# Fitting a helical minibinder to an anticodon-binding domain

The target is an anticodon-binding domain-containing protein from an Anaerolineae bacterium: MGVTRALACLAEEHRDEYGLVWPVSEAPYHVHLAALRGGEETADSLYAQLQEAGVEVLYDDRKEAPGVKFNDADLIGLPLRLTVSKRSLKNGGVEAKLRRETERQIVPLTDAVAHVRNQIQVLQSDT

The starting binder has 63 residues: DERKEERIIELSKLIKQLKIIRKIISSHFRIKGSGSGEKKERFMSMLDERIEILEELKKEIEQ

The two are predicted to dock like this:
Amino acid sequence: MGVTRALACLAEEHRDEYGLVWPVSEAPYHVHLAALRGGEETADSLYAQLQEAGVEVLYDDRKEAPGVKFNDADLIGLPLRLTVSKRSLKNGGVEAKLRRETERQIVPLTDAVAHVRNQIQVLQSDT
Amino acid sequence: DERKEERIIELSKLIKQLKIIRKIISSHFRIKGSGSGEKKERFMSMLDERIEILEELKKEIEQ
């Protein structure tokens, strides 16, 4: 196999200074779910709902500082991050952030699964 | 030449990042996914394969 050609192209196209940037078609998981303090119970429930909806989720429920979890999420580089915390719940739901963008969005819990599926569809159609 | 050296530096950075990711995933980081044990092992294997291939590519360029 042409290791040099294929892998060099992938390596050059799939990272930035913070870590990997998986295209949705190649990502080992589509969603990085981070549970922060105060959001653990809700994150567990959301994880189950996402699994029932067939969404592939990497769930970080470690007892680590938020900065560590965010840095690890960027390093792993999955296309969509969901963060559940006391703050996000107070602000109305779950914080959603696309790996390739800087903007964060609060999505109501009742809309979270639909939002995730829609975002994955958009990424899949954005070749 | 300079392009060759720049590429070696970029490959070294990528290899280091993948090794760090592997370490994070292999630790007591609790990952919950559908078929979580199997998917974690698959992801770990994919990382190991990428690291090995990139190290070989780096050697080829260094010559």

The binder's two helices, joined by a loop, rest on a hydrophobic patch formed by target Leu20, Trp22, Pro28, Leu58, Leu75 and Ile76. Charged target residues, including Arg15, Asp61 and Arg62, line its rim. All structures and binding outcomes here are computed predictions, not measurements.

Each candidate adds substitutions to the template, the best design so far.

## The hydrophobic patch and its rim

Problem: Binder Gln17 touches target Leu75, Arg30 pairs with target Asp61, Met46 meets target Trp22, and Glu60 has no lasting partner. Could arginine in place of Gln17, leucine in place of Arg30, and alanine in place of both Met46 and Glu60 boost binding?

Solution: No, predicted binding drops sharply, and no reliable pose emerges. Giving up a salt bridge and a hydrophobic contact together may be too costly.

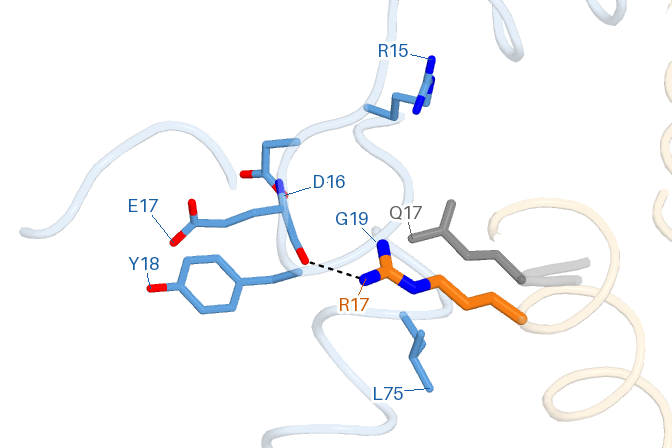
Arginine in place of Gln17 near target Arg15 and Leu75, with the old side chain gray, the new orange and target residues blue. In every panel, a dashed line is a polar contact in that particular model; the discussion ignores those that don't recur across predictions.

Problem: Binder Glu10 grazes target Arg15, and Ile31 rests on target Leu58. Would histidine in place of Glu10 and threonine in place of Ile31 be an upgrade?

Solution: No, a predicted downgrade. His10 hydrogen-bonds to target Arg15, but the smaller Thr31 only brushes target Leu58, and that lost packing may outweigh the gain.

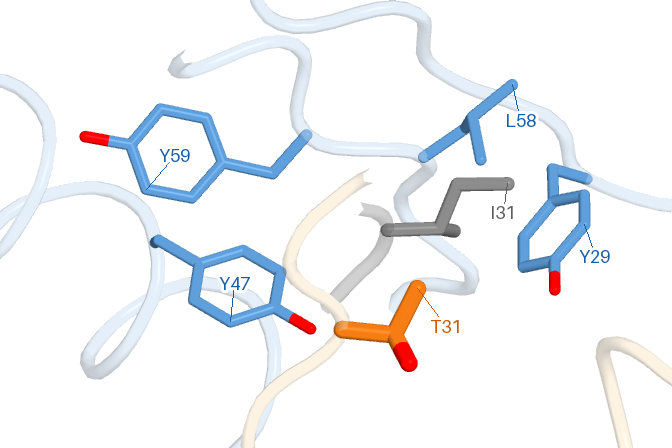
Threonine in place of Ile31, with target Tyr29, Tyr47 and Leu58.

Problem: Binder Ile25 skims target Leu58 and Ile76, Phe29 covers target Leu58, Asp60 and Arg62, Lys39 pairs with target Glu56, and Ile53 is free. Do phenylalanine in place of Ile25, tyrosine in place of Phe29, glycine in place of Lys39 and leucine in place of Ile53 loosen the hold?

Solution: Yes, the modelled hold is much weaker. Phe25 packs against target Leu58 and Ile76, but Tyr29 disengages and Gly39 cannot form the salt bridge. Either loss could matter.

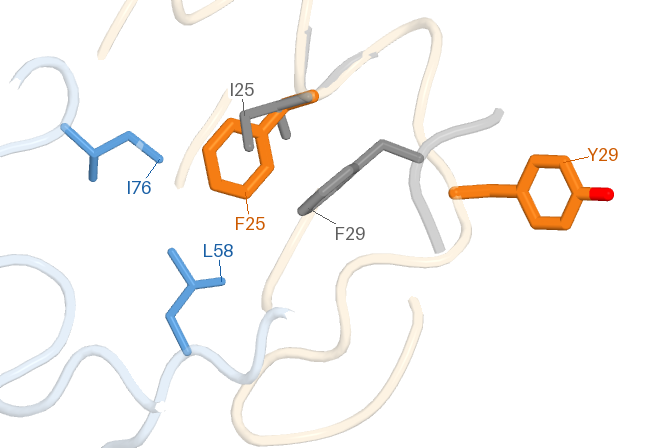
Tyrosine in place of Phe29 and phenylalanine in place of Ile25 near target Leu58 and Ile76, with the old binder overlaid on the new pose.

Problem: Binder Ile21 nestles among target Leu20, Leu75 and Ile76, flanked by Gln17 and Ile25, while Arg42 has no partner. Can tyrosine in place of Gln17, leucine in place of Ile21, glutamate in place of Ile25 and threonine in place of Arg42 out-bind the template?

Solution: No, the prediction falls far short, with no trustworthy pose. A negative charge beside the hydrophobic patch is one suspect.

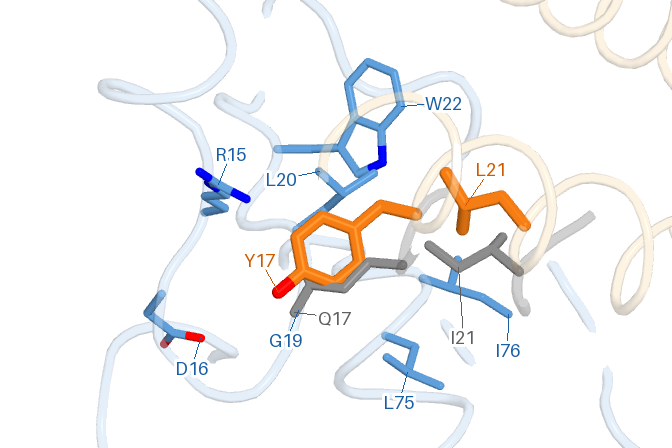
Tyrosine in place of Gln17 and leucine in place of Ile21, with target Leu20, Leu75 and Ile76.

Problem: Binder Ile20 touches target Leu75, and Ser27 has no steady contact. True or false: threonine in place of Ile20 and glutamate in place of Ser27 would outperform the template.

Solution: True, predicted binding improves, and this becomes the template. Thr20 still touches target Leu75 and Glu27 finds no partner, so the contacts leave the gain unexplained.

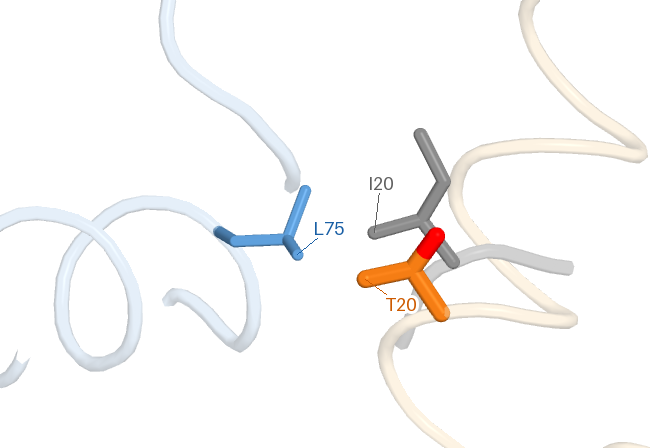
Threonine in place of Ile20 beside target Leu75.

Problem: Binder Arg30 now bridges target Asp44 and Asp61, while Ile31 grazes target Tyr47. Do serine in place of Arg30 and phenylalanine in place of Ile31 leave the target bound more firmly?

Solution: No, less firmly in the model. Phe31 reaches target Tyr29 and Leu58, but Ser30 offers just a hydrogen bond to target Asp61. This acidic edge probably prefers a long, positive side chain.

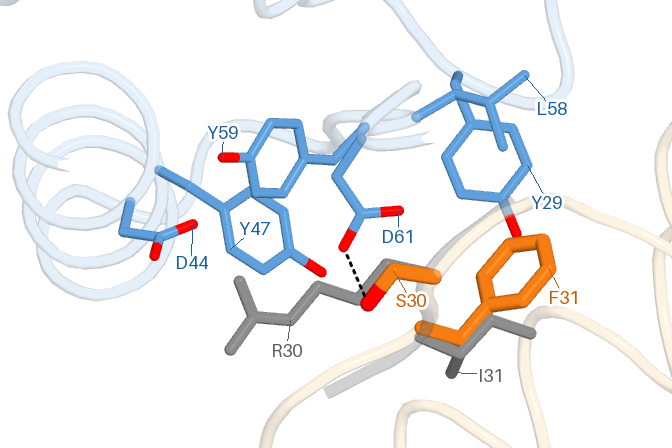
Serine in place of Arg30 and phenylalanine in place of Ile31, with target Tyr29, Asp44, Leu58 and Asp61.

## The second helix and the target's first helix

Problem: Binder Ile25 sits on target Leu58, and Glu49, Glu56 and Leu57 meet target Arg5, Met1 and Ala6, respectively. Could valine in place of Ile25, arginine in place of both Glu49 and Glu56, and phenylalanine in place of Leu57 strengthen binding?

Solution: No, computed binding falls steeply. Phe57 leans on target Arg5, but neither arginine engages and Val25 barely reaches the patch. Reversing the charge opposite target Arg5 plausibly contributes.

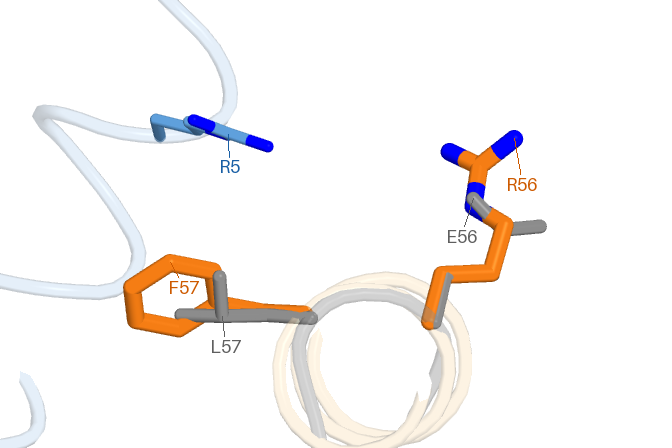
Phenylalanine in place of Leu57 and arginine in place of Glu56 near target Arg5, with the old binder overlaid on the new pose.

Problem: Binder Phe29 spreads over target Leu58 and its neighbors, Ser36 grazes target Gln51, Leu54 touches target Leu10, and Glu56 touches target Met1. Would isoleucine in place of Phe29, aspartate in place of Ser36, glutamate in place of Leu54 and methionine in place of Glu56 be an upgrade?

Solution: No, the prediction is a wash, so the template stays. The pose shifts and positions 54 and 56 disengage. Ile29 keeps target Leu58 and Asp60, and Asp36 hydrogen-bonds to target Tyr47, perhaps balancing the losses.

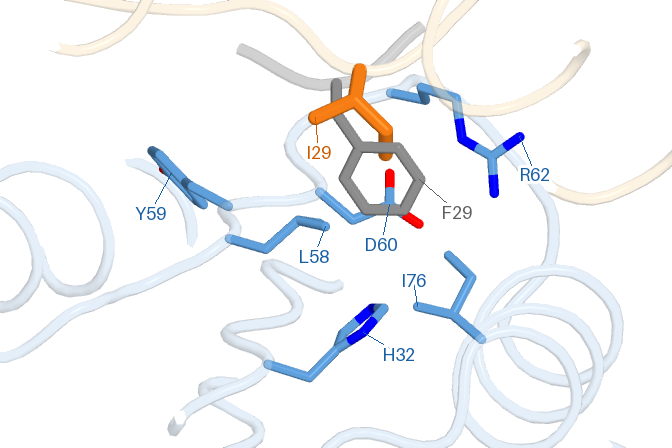
Isoleucine in place of Phe29, with target Leu58, Asp60 and Arg62.

Problem: Binder Leu14 lies on target Glu13 and Arg15, Leu18 skims target Leu20, Phe43 covers target Pro28 and Tyr29, and Leu54 meets target Leu10. Do glutamine in place of Leu14, glutamate in place of Leu18, valine in place of Phe43 and aspartate in place of Leu54 weaken the hold?

Solution: Yes, the expected hold is reduced. The binder shifts and Asp54 loses contact. Glu18 gains a salt bridge to target Arg15, apparently too little to repay so much lost hydrophobic surface.

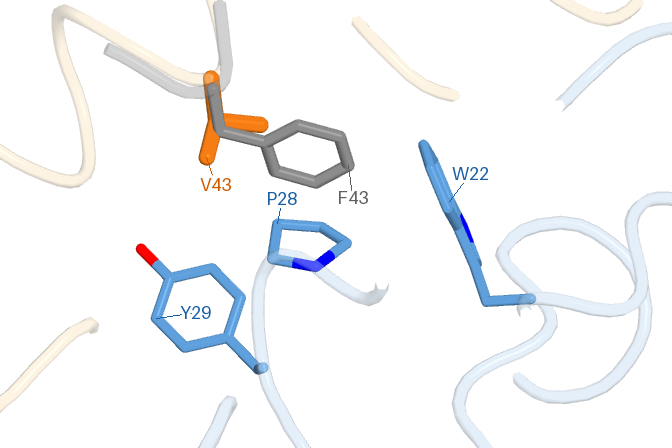
Valine in place of Phe43, with target Trp22, Pro28 and Tyr29.

## Along the first helix and into the loop

Problem: Binder Leu14 contacts target Glu13 and Arg15, while Gln17, Ile25 and Lys32 contact target Leu75, Leu58 and Tyr47, respectively. Can glycine in place of Leu14, methionine in place of Gln17, valine in place of Ile25 and alanine in place of Lys32 beat the template?

Solution: No, it is predicted to trail badly. Met17 adds contacts with target Arg15 and Gly19, but the three shortened residues barely reach the target and the pose moves. Glycine may also destabilize the helix.

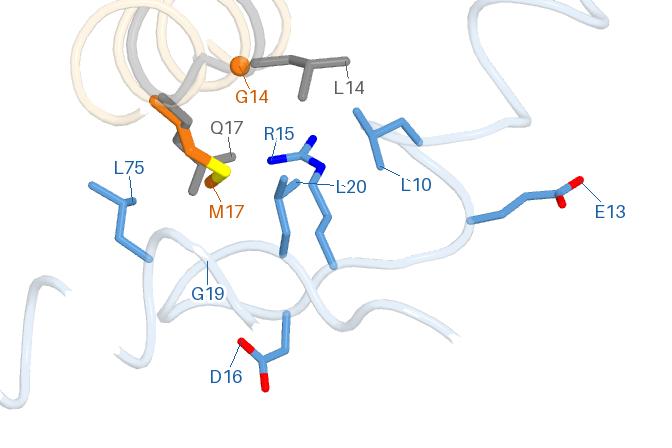
Methionine in place of Gln17 and glycine in place of Leu14, with target Glu13, Arg15, Gly19 and Leu75.

Problem: Binder Arg7 is unengaged, Thr20 touches target Leu75, Lys32 meets target Tyr47, and Arg50 pairs with target Glu13. True or false: methionine in place of Arg7, arginine in place of Thr20, histidine in place of Lys32 and lysine in place of Arg50 would outperform the template.

Solution: True, modelled binding improves, and all four carry forward. Met7 packs against target Val3 and Leu7, and Arg20 adds a salt bridge to target Asp72. His32 and Lys50 keep their partners. Extending the interface while preserving those contacts probably helps.

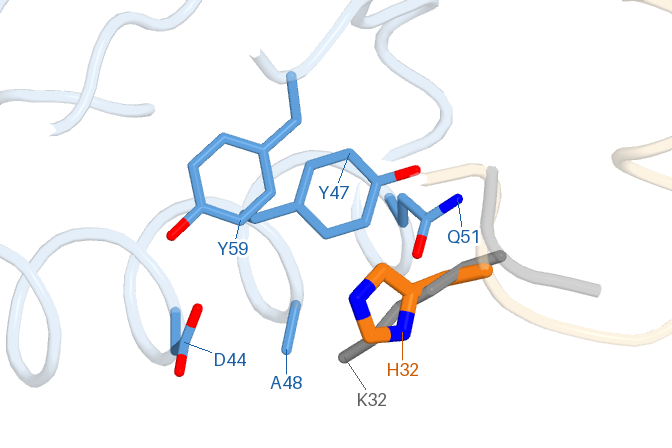
Histidine in place of Lys32, with target Asp44, Tyr47 and Tyr59.

Problem: Binder Gly35 makes no lasting contact, and Phe43 rests on target Pro28. Do isoleucine in place of Gly35 and methionine in place of Phe43 bind the target more firmly?

Solution: No, far less firmly by prediction. Met43 touches target Pro28 and Tyr29, and Ile35 stays free, so contacts explain little. The loop may need glycine's flexibility, or the target may prefer phenylalanine's flat ring.

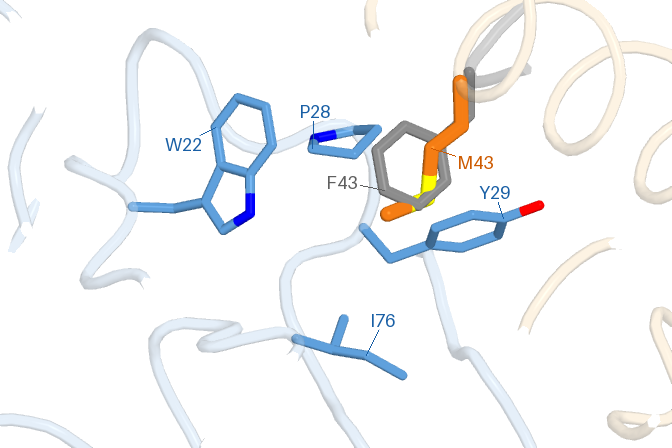
Methionine in place of Phe43, with target Trp22, Pro28 and Tyr29.

Problem: Binder Glu10 and Lys50 form salt bridges with target Arg15 and Glu13, respectively, while Ile25 touches target Leu58 and Ile61 touches target Gly2. Could arginine in place of both Glu10 and Lys50, valine in place of Ile25 and leucine in place of Ile61 boost binding?

Solution: No, predicted binding declines. Arg50 keeps its bridge and Leu61 adds target Val3, but Val25 loses target Leu58. Arg10 also sits near target Arg15, likely turning attraction into repulsion.

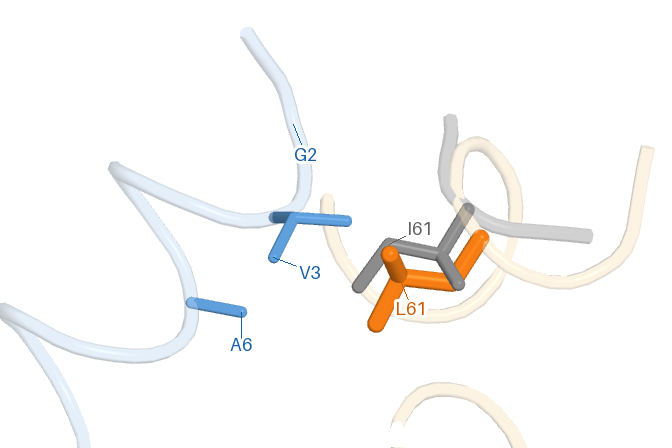
Leucine in place of Ile61, with target Gly2, Val3 and Ala6.

Problem: Binder Met7 lies on target Val3 and Leu7, Glu10 pairs with target Arg15, His28 is free, and Phe43 meets target Pro28. Would leucine in place of Met7, arginine in place of Glu10, phenylalanine in place of His28 and methionine in place of Phe43 be an upgrade?

Solution: No, a large computed downgrade. Leu7 keeps its contacts and Phe28 reaches target Arg62, but Arg10 again faces a like charge and binder Met46 leaves target Trp22. Both Met43 candidates fare badly, though neither isolates it.

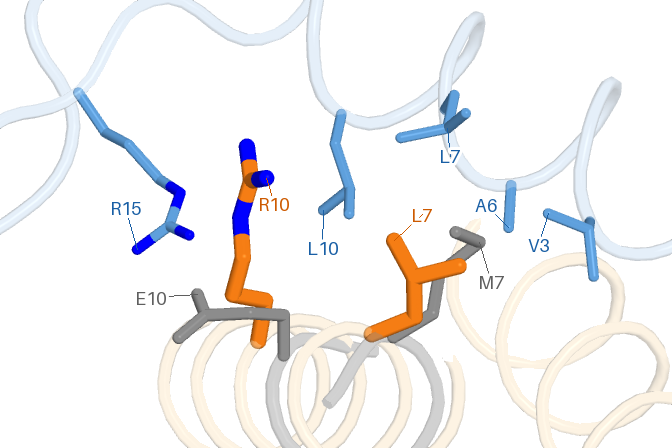
Leucine in place of Met7 and arginine in place of Glu10, with target Val3, Leu7 and Arg15.

## Around target Asp61 and Trp22

Problem: Binder His28, Ile31 and Ile53 lack steady contacts, while Met46 touches target Trp22. Do isoleucine in place of both His28 and Met46, arginine in place of Ile31 and lysine in place of Ile53 loosen the hold?

Solution: No, the predicted hold is firmer, and this becomes the template. Ile28 packs on target Leu58, Asp60 and Arg62, while Arg31 forms a salt bridge and a backbone hydrogen bond with target Asp61. Ile46 spans target Trp22 and Pro28, and Lys53 touches target Cys9. Engaging three idle positions plausibly outweighs losing the bridges from binder Glu10 and Arg20.

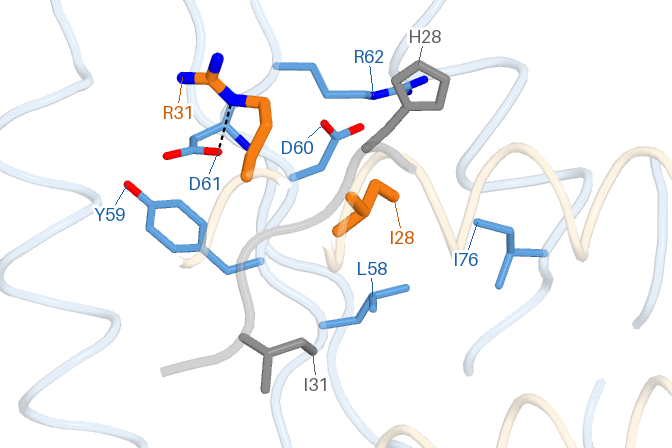
Arginine in place of Ile31 and isoleucine in place of His28 near target Leu58, Asp61 and Arg62, with the old binder overlaid on the new pose.

Problem: Binder Arg20 touches target Leu75, Ile28 covers target Leu58, Asp60 and Arg62, and Gly33 and Ser36 are free. Can lysine in place of Arg20, proline in place of Ile28, serine in place of Gly33 and glycine in place of Ser36 out-bind the template?

Solution: No, it falls short in the model. Lys20 keeps its contact, but Pro28 disengages and binder Arg31 loses its hydrogen bond. Proline may distort the helix that positions both.

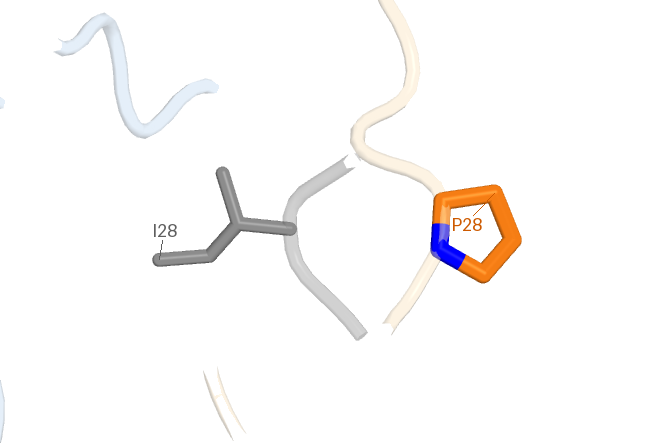
Proline in place of Ile28, with the old binder overlaid on the new pose and no target residue near enough to draw.

Problem: Binder Met7 touches target Ala6, Leu7 and Leu10, Glu10 grazes target Leu10, Phe43 covers target Pro28 and Tyr29, and Glu60 pairs with target Arg5. True or false: phenylalanine in place of Met7, valine in place of Glu10, tyrosine in place of Phe43 and aspartate in place of Glu60 would outperform the template.

Solution: False, it is expected to underperform. All four keep their partners, yet binder Ile46 leaves target Trp22 and Pro28. The bulkier rings may disturb nearby packing.

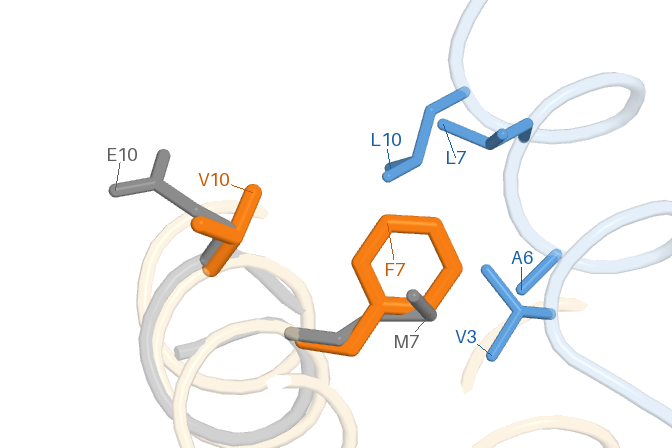
Phenylalanine in place of Met7 and valine in place of Glu10, with target Val3, Ala6, Leu7 and Leu10.

Problem: Binder Met7, Leu18, Ile25 and Ile46 rest on target Leu7, Leu20, Ile76 and Trp22, respectively. Do glutamine in place of both Met7 and Leu18, glycine in place of Ile25 and tyrosine in place of Ile46 bind the target more firmly?

Solution: No, much less firmly in the prediction. The pose shifts, and Tyr46 and Gln7 hydrogen-bond to target Glu13 and Thr4, respectively. Gln18 and Gly25 hardly touch the patch, suggesting that these bonds cannot replace hydrophobic packing.

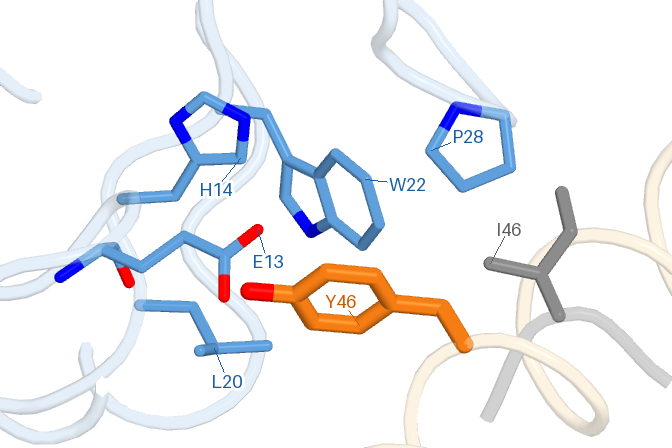
Tyrosine in place of Ile46, with target Glu13, Leu20, Trp22 and Pro28.

## The whole interface

The best design, predicted to bind far better than the start, is the template that introduces Ile28 and Arg31: DERKEEMIIELSKLIKQLKRIRKIISEIFRRHGSGSGEKKERFMSILDEKIEKLEELKKEIEQ

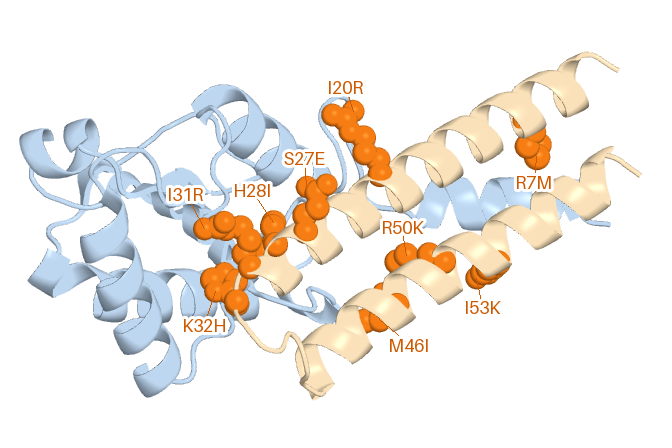
The final complex, with the target pale blue, the binder pale orange and side chains that differ from the start as orange spheres.

The predictions favor a hydrophobic center. Binder Leu18, Ile21 and Ile25 cover target Leu20, Leu75 and Ile76, while Ile28 and Phe29 cover target Leu58. Binder Phe43 and Ile46 sit on target Pro28, Tyr29 and Trp22, and Met7 and Leu11 extend the packing to target Leu10.

At the rim, they favor complementary charges: binder Arg31 against target Asp61, Glu27 against target Arg62, Lys39 against target Glu56, Lys50 against target Glu13, and Glu60 against target Arg5.

They disfavor positive charge facing target Arg15, proline at binder position 28, and smaller or polar residues at binder positions 14, 18 and 25. Every candidate that replaces binder Gln17, Ile25, Arg30 or Phe43 is also predicted to bind less well. Because the substitutions come in groups, these preferences remain inferences.